The target is an archaeal protein containing a winged helix-turn-helix domain. Its site is mostly helical, running from the N-terminus to Glu18 and taking in Leu34, Phe35, Asp38 and a stretch near the C-terminus.

Target sequence: MGTDRDRVWAGVLRVSNEQAGFSIEEISRVCEELFGEDAPSRDTIDDTVATMIEWNVLESFGFNGGVTYYIRNDEDINP

Starting nanobody, numbered sequentially: QVQLQESGGGLVQAGGSLRLSCAASGSISSLFLLTWYRQAPGKQREWVATMLPGFGPLYASSVEGRFTLSRDNAKNTVYLQMNSLKPEDTAVYYCNLDQIGGEYWGQGTQVTVSS

Here is the predicted structure of the unmutated complex.
């Protein structure tokens, strides 16, 4: 699981460098831009985002219309 | 503003080694991504490796075990050590830096691996 989940983290970092809030679809698009054929699957993205929420790295946020958006909570990605 | 300067490309025989450098000047955020891509003639640009702050480096499956990323923070330089080179590794190699405030590209350095 390590390298695929780490690719999701890289996608989240890249999208969060460019916009404060982002959707799963935007994470997926950025991963495809970064990694091409080595991009993580949608299932891996979903699972990793759930873990990031559990660890309080991401926070979920909803709008009318049903789309869930995420915000990265802090700068403590580095240990 | 950031400028990237690549070096270390050249001609090498199969099985040989090269070390590419990507030297960055300017203000670098603590939350940056530095990525090596390569592009062979007639092919799409291909992901090679990414330096991810706080995590170990990421590698494409085609290069894992042969290529190694490292960083010298004193020199603001990221290195790509390429071992056990194959003719299939022949390409122009580009470094890319993405951070808050911008995305930056180097000009590329040619790597040619002869059989």

Every structure and binding effect here is a computed prediction, with nothing measured. Swapped residues belong to the nanobody, and the residues they touch belong to the target. The incumbent is the best design so far.

Do Leu33 to Ala, Phe55 to Ile and Gln99 to Thr undermine the starting design? Leu33 packs against Ala10, Leu13 and Arg14, Phe55 rests on Trp9, and Gln99 grazes Asn17. Yes, predicted binding falls sharply, with no reliable pose. Smaller side chains may leave gaps against the helix.

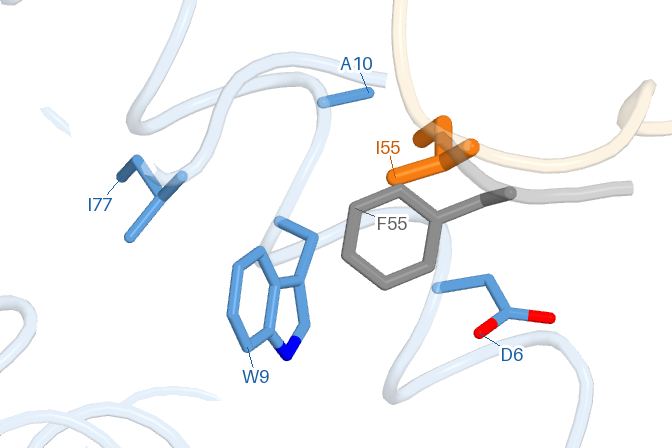
Phe55 to Ile near Trp9, with the old side chain gray, the new one orange and target residues blue. Each close-up shows one of several predicted models, with close polar atoms joined by dashes; some don't hold up in repeat predictions, and the text doesn't count them.

Which is predicted to bind more strongly, the incumbent or a mutant with Phe32 to Ile, Thr35 to Phe and Leu52 to Trp? Phe32 brushes Leu13, Thr35 brushes Leu34, and Leu52 meets Trp9 and Ala10. The incumbent is predicted to be far stronger. The mutant finds no convincing fit, perhaps because the new rings crowd the interface.

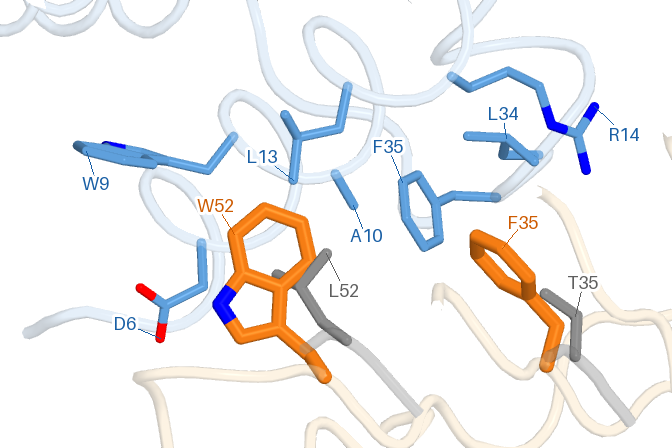
Leu52 to Trp and Thr35 to Phe near Trp9, Ala10 and Leu34.

Would dropping Leu31 to Trp with Ile100 to Ser mean missing a better binder? Leu31 touches Leu13 and hydrogen-bonds through its backbone to Asn17, where Ile100 also packs. No, predicted binding is about the same. Trp31 keeps Leu13 and reaches Glu75 but loses the hydrogen bond, while Ser100 only skims Asn17. Gains and losses may cancel.

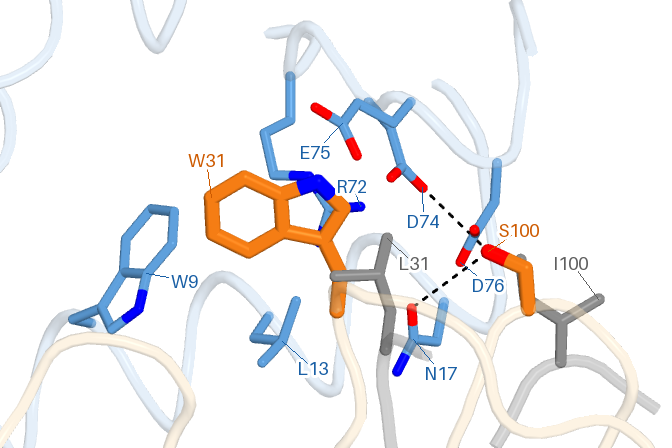
Leu31 to Trp and Ile100 to Ser near Leu13, Asn17 and Glu75.

Can I order Leu52 to Ile, Leu58 to Lys and Asp98 to Ser without losing binding? Leu52 contacts Trp9 and Ala10, Leu58 contacts Asp6, Arg7 and Phe35, and Asp98 forms a salt bridge with Arg14. No, binding is expected to plunge, and the pose is uncertain. Lysine may repel Arg7, and serine cannot form a salt bridge.

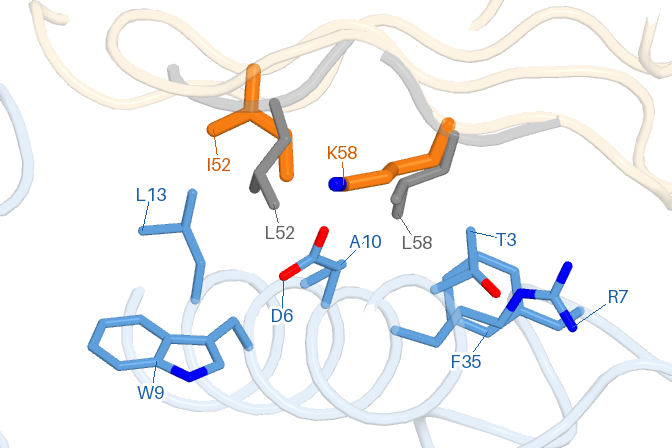
Leu58 to Lys and Leu52 to Ile near Arg7 and Ala10, laid onto the incumbent's pose.

Does Leu33 to Ala with Phe55 to Leu weaken the incumbent's hold? The original residues cover Ala10, Leu13, Arg14 and Trp9. Yes, severely in the model, which settles on no pose. The recurrence of Ala33 casts suspicion on it, though position 55 changes again too.

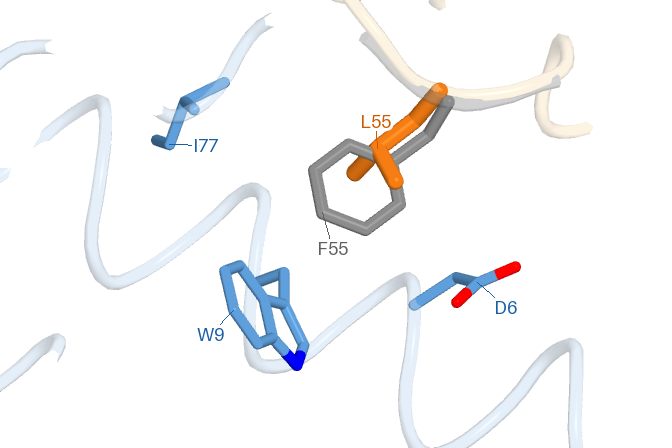
Phe55 to Leu near Trp9, laid onto the incumbent's pose.

How does Thr35 to Ser with Thr50 to Ser rank against the incumbent? These threonines lightly touch Leu34 and Phe35, respectively. The incumbent is predicted to bind far better, and the mutant has no dependable pose. Such faint contacts do not explain the loss.

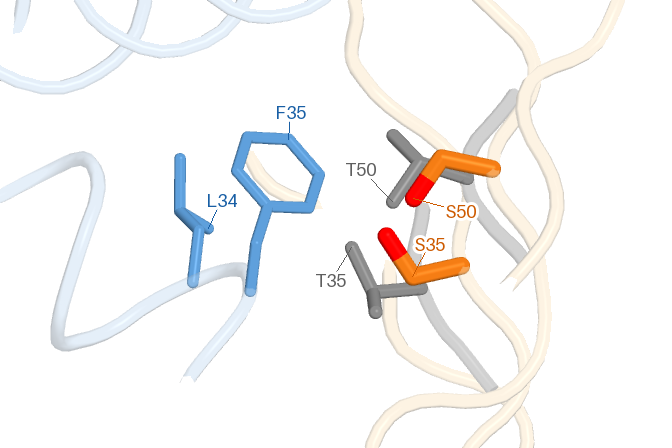
Thr50 to Ser and Thr35 to Ser near the target's Leu34 and Phe35.

Would skipping Thr50 to Trp, Phe55 to Leu and Ile100 to Ser cost me a better binder? The old residues touch Phe35, Trp9 and Asn17, in that order. No, computed binding declines steeply, leaving no credible pose. Ser100 was tolerated earlier, so a bulky Trp50 or the lost ring at 55 seems likelier to be responsible.

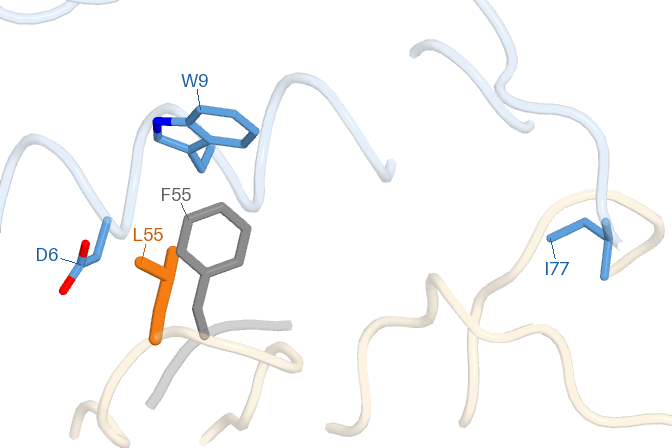
Phe55 to Leu near Asp6, Trp9 and Ile77.

Is it safe for binding to order Phe55 to Arg with Ile100 to Arg? Phe55 lies against Trp9 and Ile100 against Asn17. Yes, binding is predicted to improve, and this mutant becomes the incumbent. Arg55 keeps Trp9 and adds a salt bridge to Asp6. Arg100, though close to the positive Arg72, pairs with Glu75 and hydrogen-bonds to the Ser16 backbone. The nanobody's Asp98 gains a hydrogen bond to Asn17. Long, positive side chains seem to suit the site's acidic edges, though neither swap is tested alone.

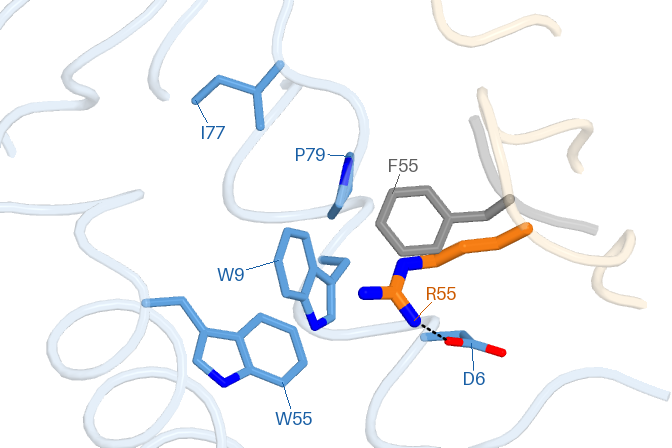
Phe55 to Arg near Asp6 and Trp9.

Do Leu31 to Ala, Leu33 to Ile and Leu52 to Phe erode what the incumbent does well? Leu31 now touches Ile77, Leu33 spans Ala10, Leu13 and Arg14, and Leu52 sits on Ala10. Yes, predicted binding collapses, with no clear pose. All three swaps stay hydrophobic, so shape probably matters as well.

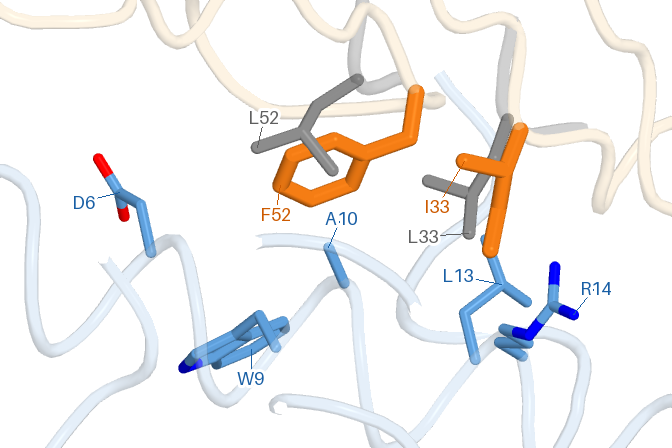
Leu33 to Ile and Leu52 to Phe near Ala10, Leu13 and Arg14.

Which is expected to be stronger, the incumbent or a mutant with Ser29 to Asn, Ser30 to Thr and Tyr59 to Leu? The serines make no lasting contact, and Tyr59's backbone hydrogen-bonds to Arg7. Neither, as they look equivalent in the model. Asn29 and Thr30 stay clear, Leu59 keeps the bond, and the nanobody's Ser61 gains one to Asp38. A backbone bond presumably needs no particular side chain.

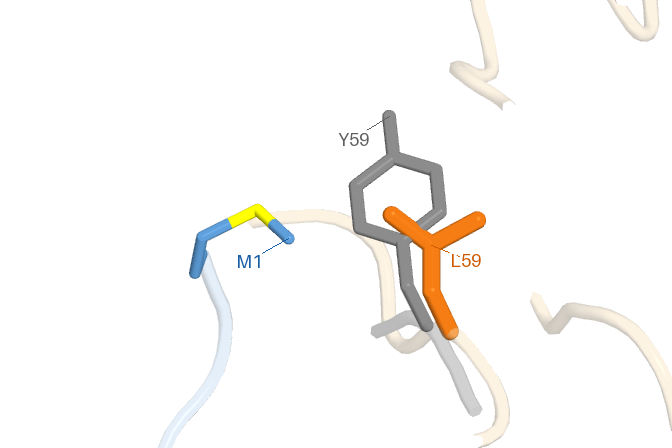
Tyr59 to Leu near Met1.

If I leave out Asp98 to Phe with Arg100 to Tyr, do I miss an improvement? Asp98 hydrogen-bonds to Asn17, and Arg100 engages Ser16 and Glu75. No, predicted binding is far weaker and the pose unresolved. Uncharged rings are probably poor substitutes on this polar patch.

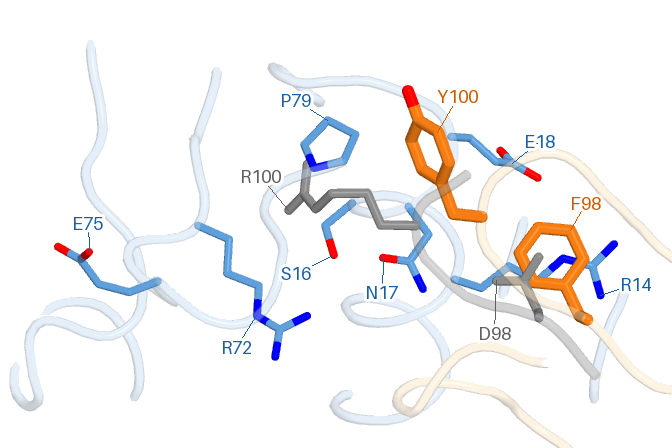
Asp98 to Phe and Arg100 to Tyr near Asn17 and Glu75.

Will binding hold if I order Ser30 to Gly, Leu31 to Phe and Arg55 to Ile? Ser30 has no steady partner, Leu31 touches Ile77, and Arg55 holds Asp6 and Trp9. No, binding is expected to drop. Phe31 adds Leu13, Asp74 and a backbone bond to Asn17, and Asp98 regains its salt bridge to Arg14, but Ile55 merely packs on Asp6. Losing arginine's charge and reach may outweigh those gains.

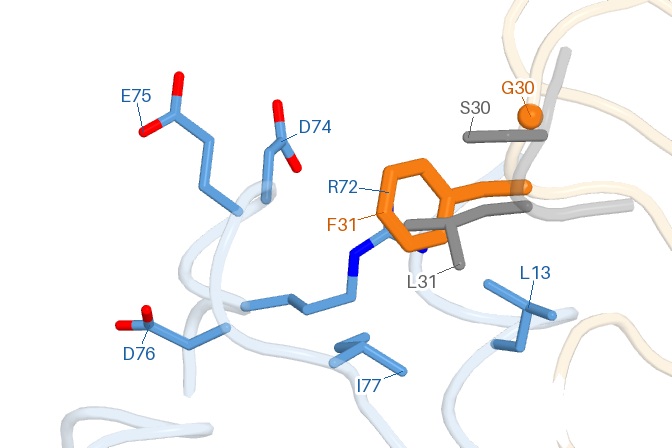
Leu31 to Phe and Ser30 to Gly near Leu13, Asp74 and Ile77.

Does Ser29 to His with Pro57 to Thr undercut the incumbent? Ser29 stands clear, while Pro57 shares a backbone hydrogen bond with Gly2. Yes, modelled binding weakens. His29 has no stable contact, Thr57 only grazes Met1 and Gly2, and Arg55 loses Asp6 and Trp9. Proline's rigidity may keep the CDR2 loop in position.

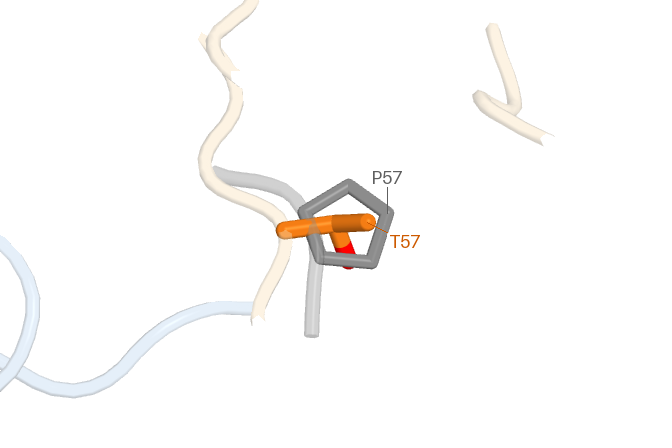
Pro57 to Thr, with no target residue close enough to draw.

Where does Leu31 to Ile with Leu58 to Val rank beside the incumbent? Leu31 contacts Ile77, and Leu58 contacts Gly2, Asp6, Arg7 and Phe35. The mutant is predicted to be stronger and takes over. Ile31 adds Asp74, Val58 keeps only Asp6 and Arg7, and Asp98 recovers its salt bridge to Arg14. Together, the swaps may let the nanobody seat more snugly.

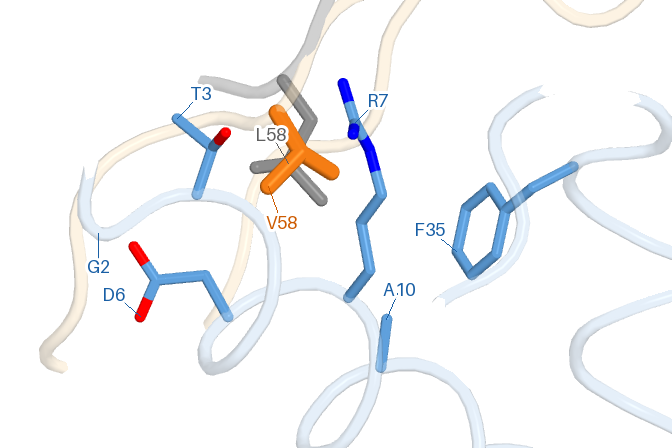
Leu58 to Val near Asp6, Arg7 and Phe35.

Would discarding Asp98 to Pro, Gly101 to Asp and Glu103 to Arg throw away a better binder? Asp98 and Glu103 pair with Arg14, Asp98 also bonds to Asn17, and Gly101 brushes Asn17. No, computed binding is much poorer, without a trustworthy pose. The target's Arg14 loses its acidic partners and may be repelled by Arg103.

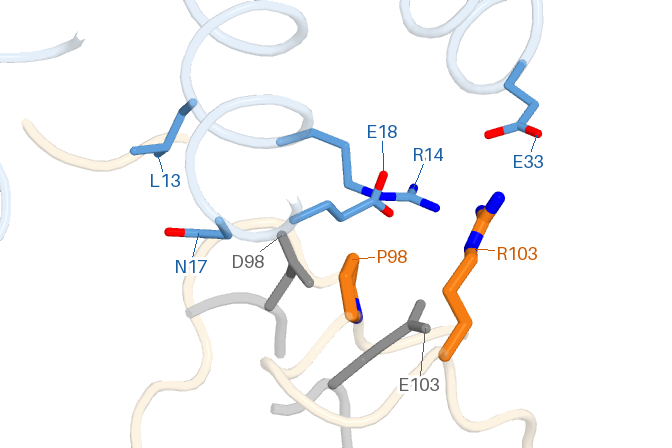
Asp98 to Pro and Glu103 to Arg near Arg14 and Asn17.

Can I order Ile31 to Leu, Arg55 to Leu and Arg100 to Ile and keep binding? Ile31 meets Asp74 and Ile77, while the arginines form salt bridges with Asp6 and, now, Asp74. No, a large drop is predicted, and no firm pose emerges. Leu31 served in earlier incumbents, so the lost charges are the likelier cause.

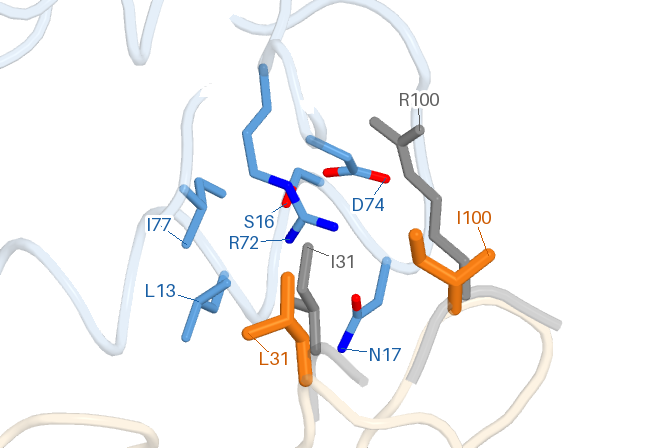
Arg100 to Ile and Ile31 to Leu near Asn17, Asp74 and Ile77.

Does Asp98 to Asn with Arg100 to Asn damage the interface? Both originals bond to Asn17, and they pair with Arg14 and Asp74, respectively. Yes, predicted binding falls heavily, with the pose in doubt. Asparagine can hydrogen-bond but has no charge, suggesting that polarity alone is not enough.

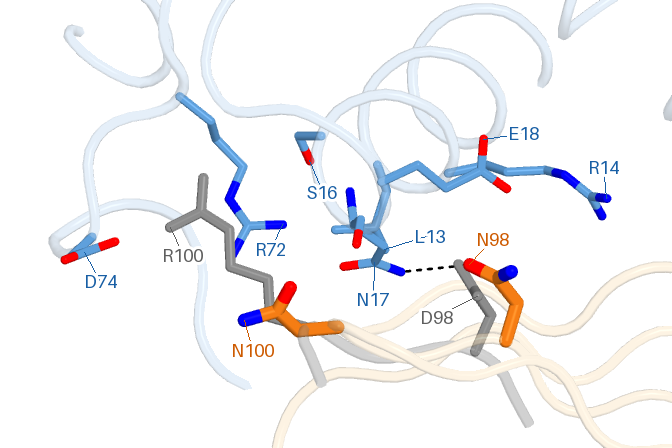
Asp98 to Asn and Arg100 to Asn near Arg14, Asn17 and Asp74.

Which has the higher computed affinity, the incumbent or a mutant with Leu52 to Ile, Gly56 to Pro and Glu103 to Asp? Leu52 contacts Asp6 and Ala10, Gly56 skims Asp6, and Glu103 pairs with Arg14. The mutant is predicted to be stronger and is kept. Ile52 retains both contacts, and Pro56 packs against Gly2 and Asp6, perhaps stiffening CDR2. The shorter Asp103 gives up its salt bridge, but the nanobody's Asn96 now hydrogen-bonds to Arg14 and its Tyr59 reaches Met1. No single swap can be credited.

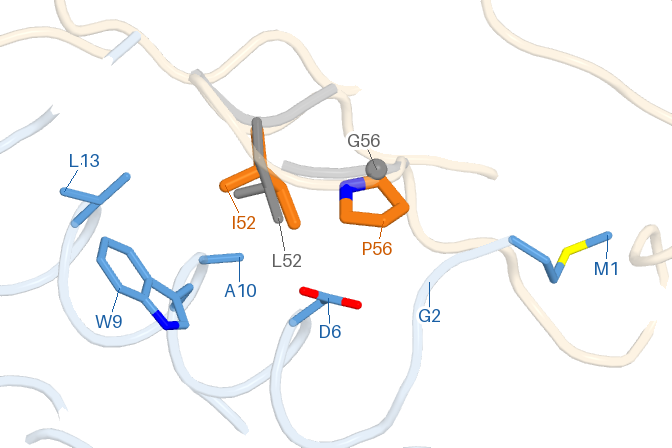
Leu52 to Ile and Gly56 to Pro near Gly2, Asp6 and Ala10.

This mutant is the best overall, with a confidently modelled interface and predicted binding far above the start.

Final sequence: QVQLQESGGGLVQAGGSLRLSCAASGSISSIFLLTWYRQAPGKQREWVATMIPGRPPVYASSVEGRFTLSRDNAKNTVYLQMNSLKPEDTAVYYCNLDQRGGDYWGQGTQVTVSS

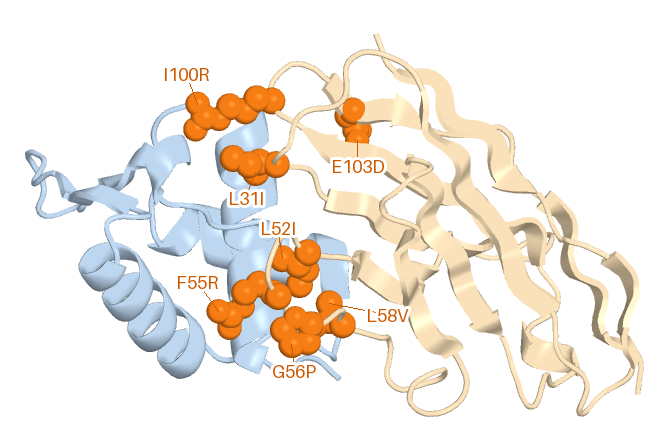
The final complex, target pale blue and nanobody pale orange, with changed side chains as orange spheres.

What does this target want from a binder? The predictions favor an aliphatic center, with the nanobody's Leu33 and Ile52 on the helix around Ala10, flanked by Ile31 near Ile77 and Val58 near Arg7. They favor arginines at 55 and 100 to reach the target's Asp6 and Asp74, aspartate at 98 beside Arg14 and Asn17, and prolines at 56 and 57 against the N-terminus.

They argue against changing Leu33 or the threonines at 35 and 50, putting rings at 52, placing positive charge at 58 or 103, and removing the charges at 55, 98 and 100. Since the swaps all come in groups, each preference is an inference.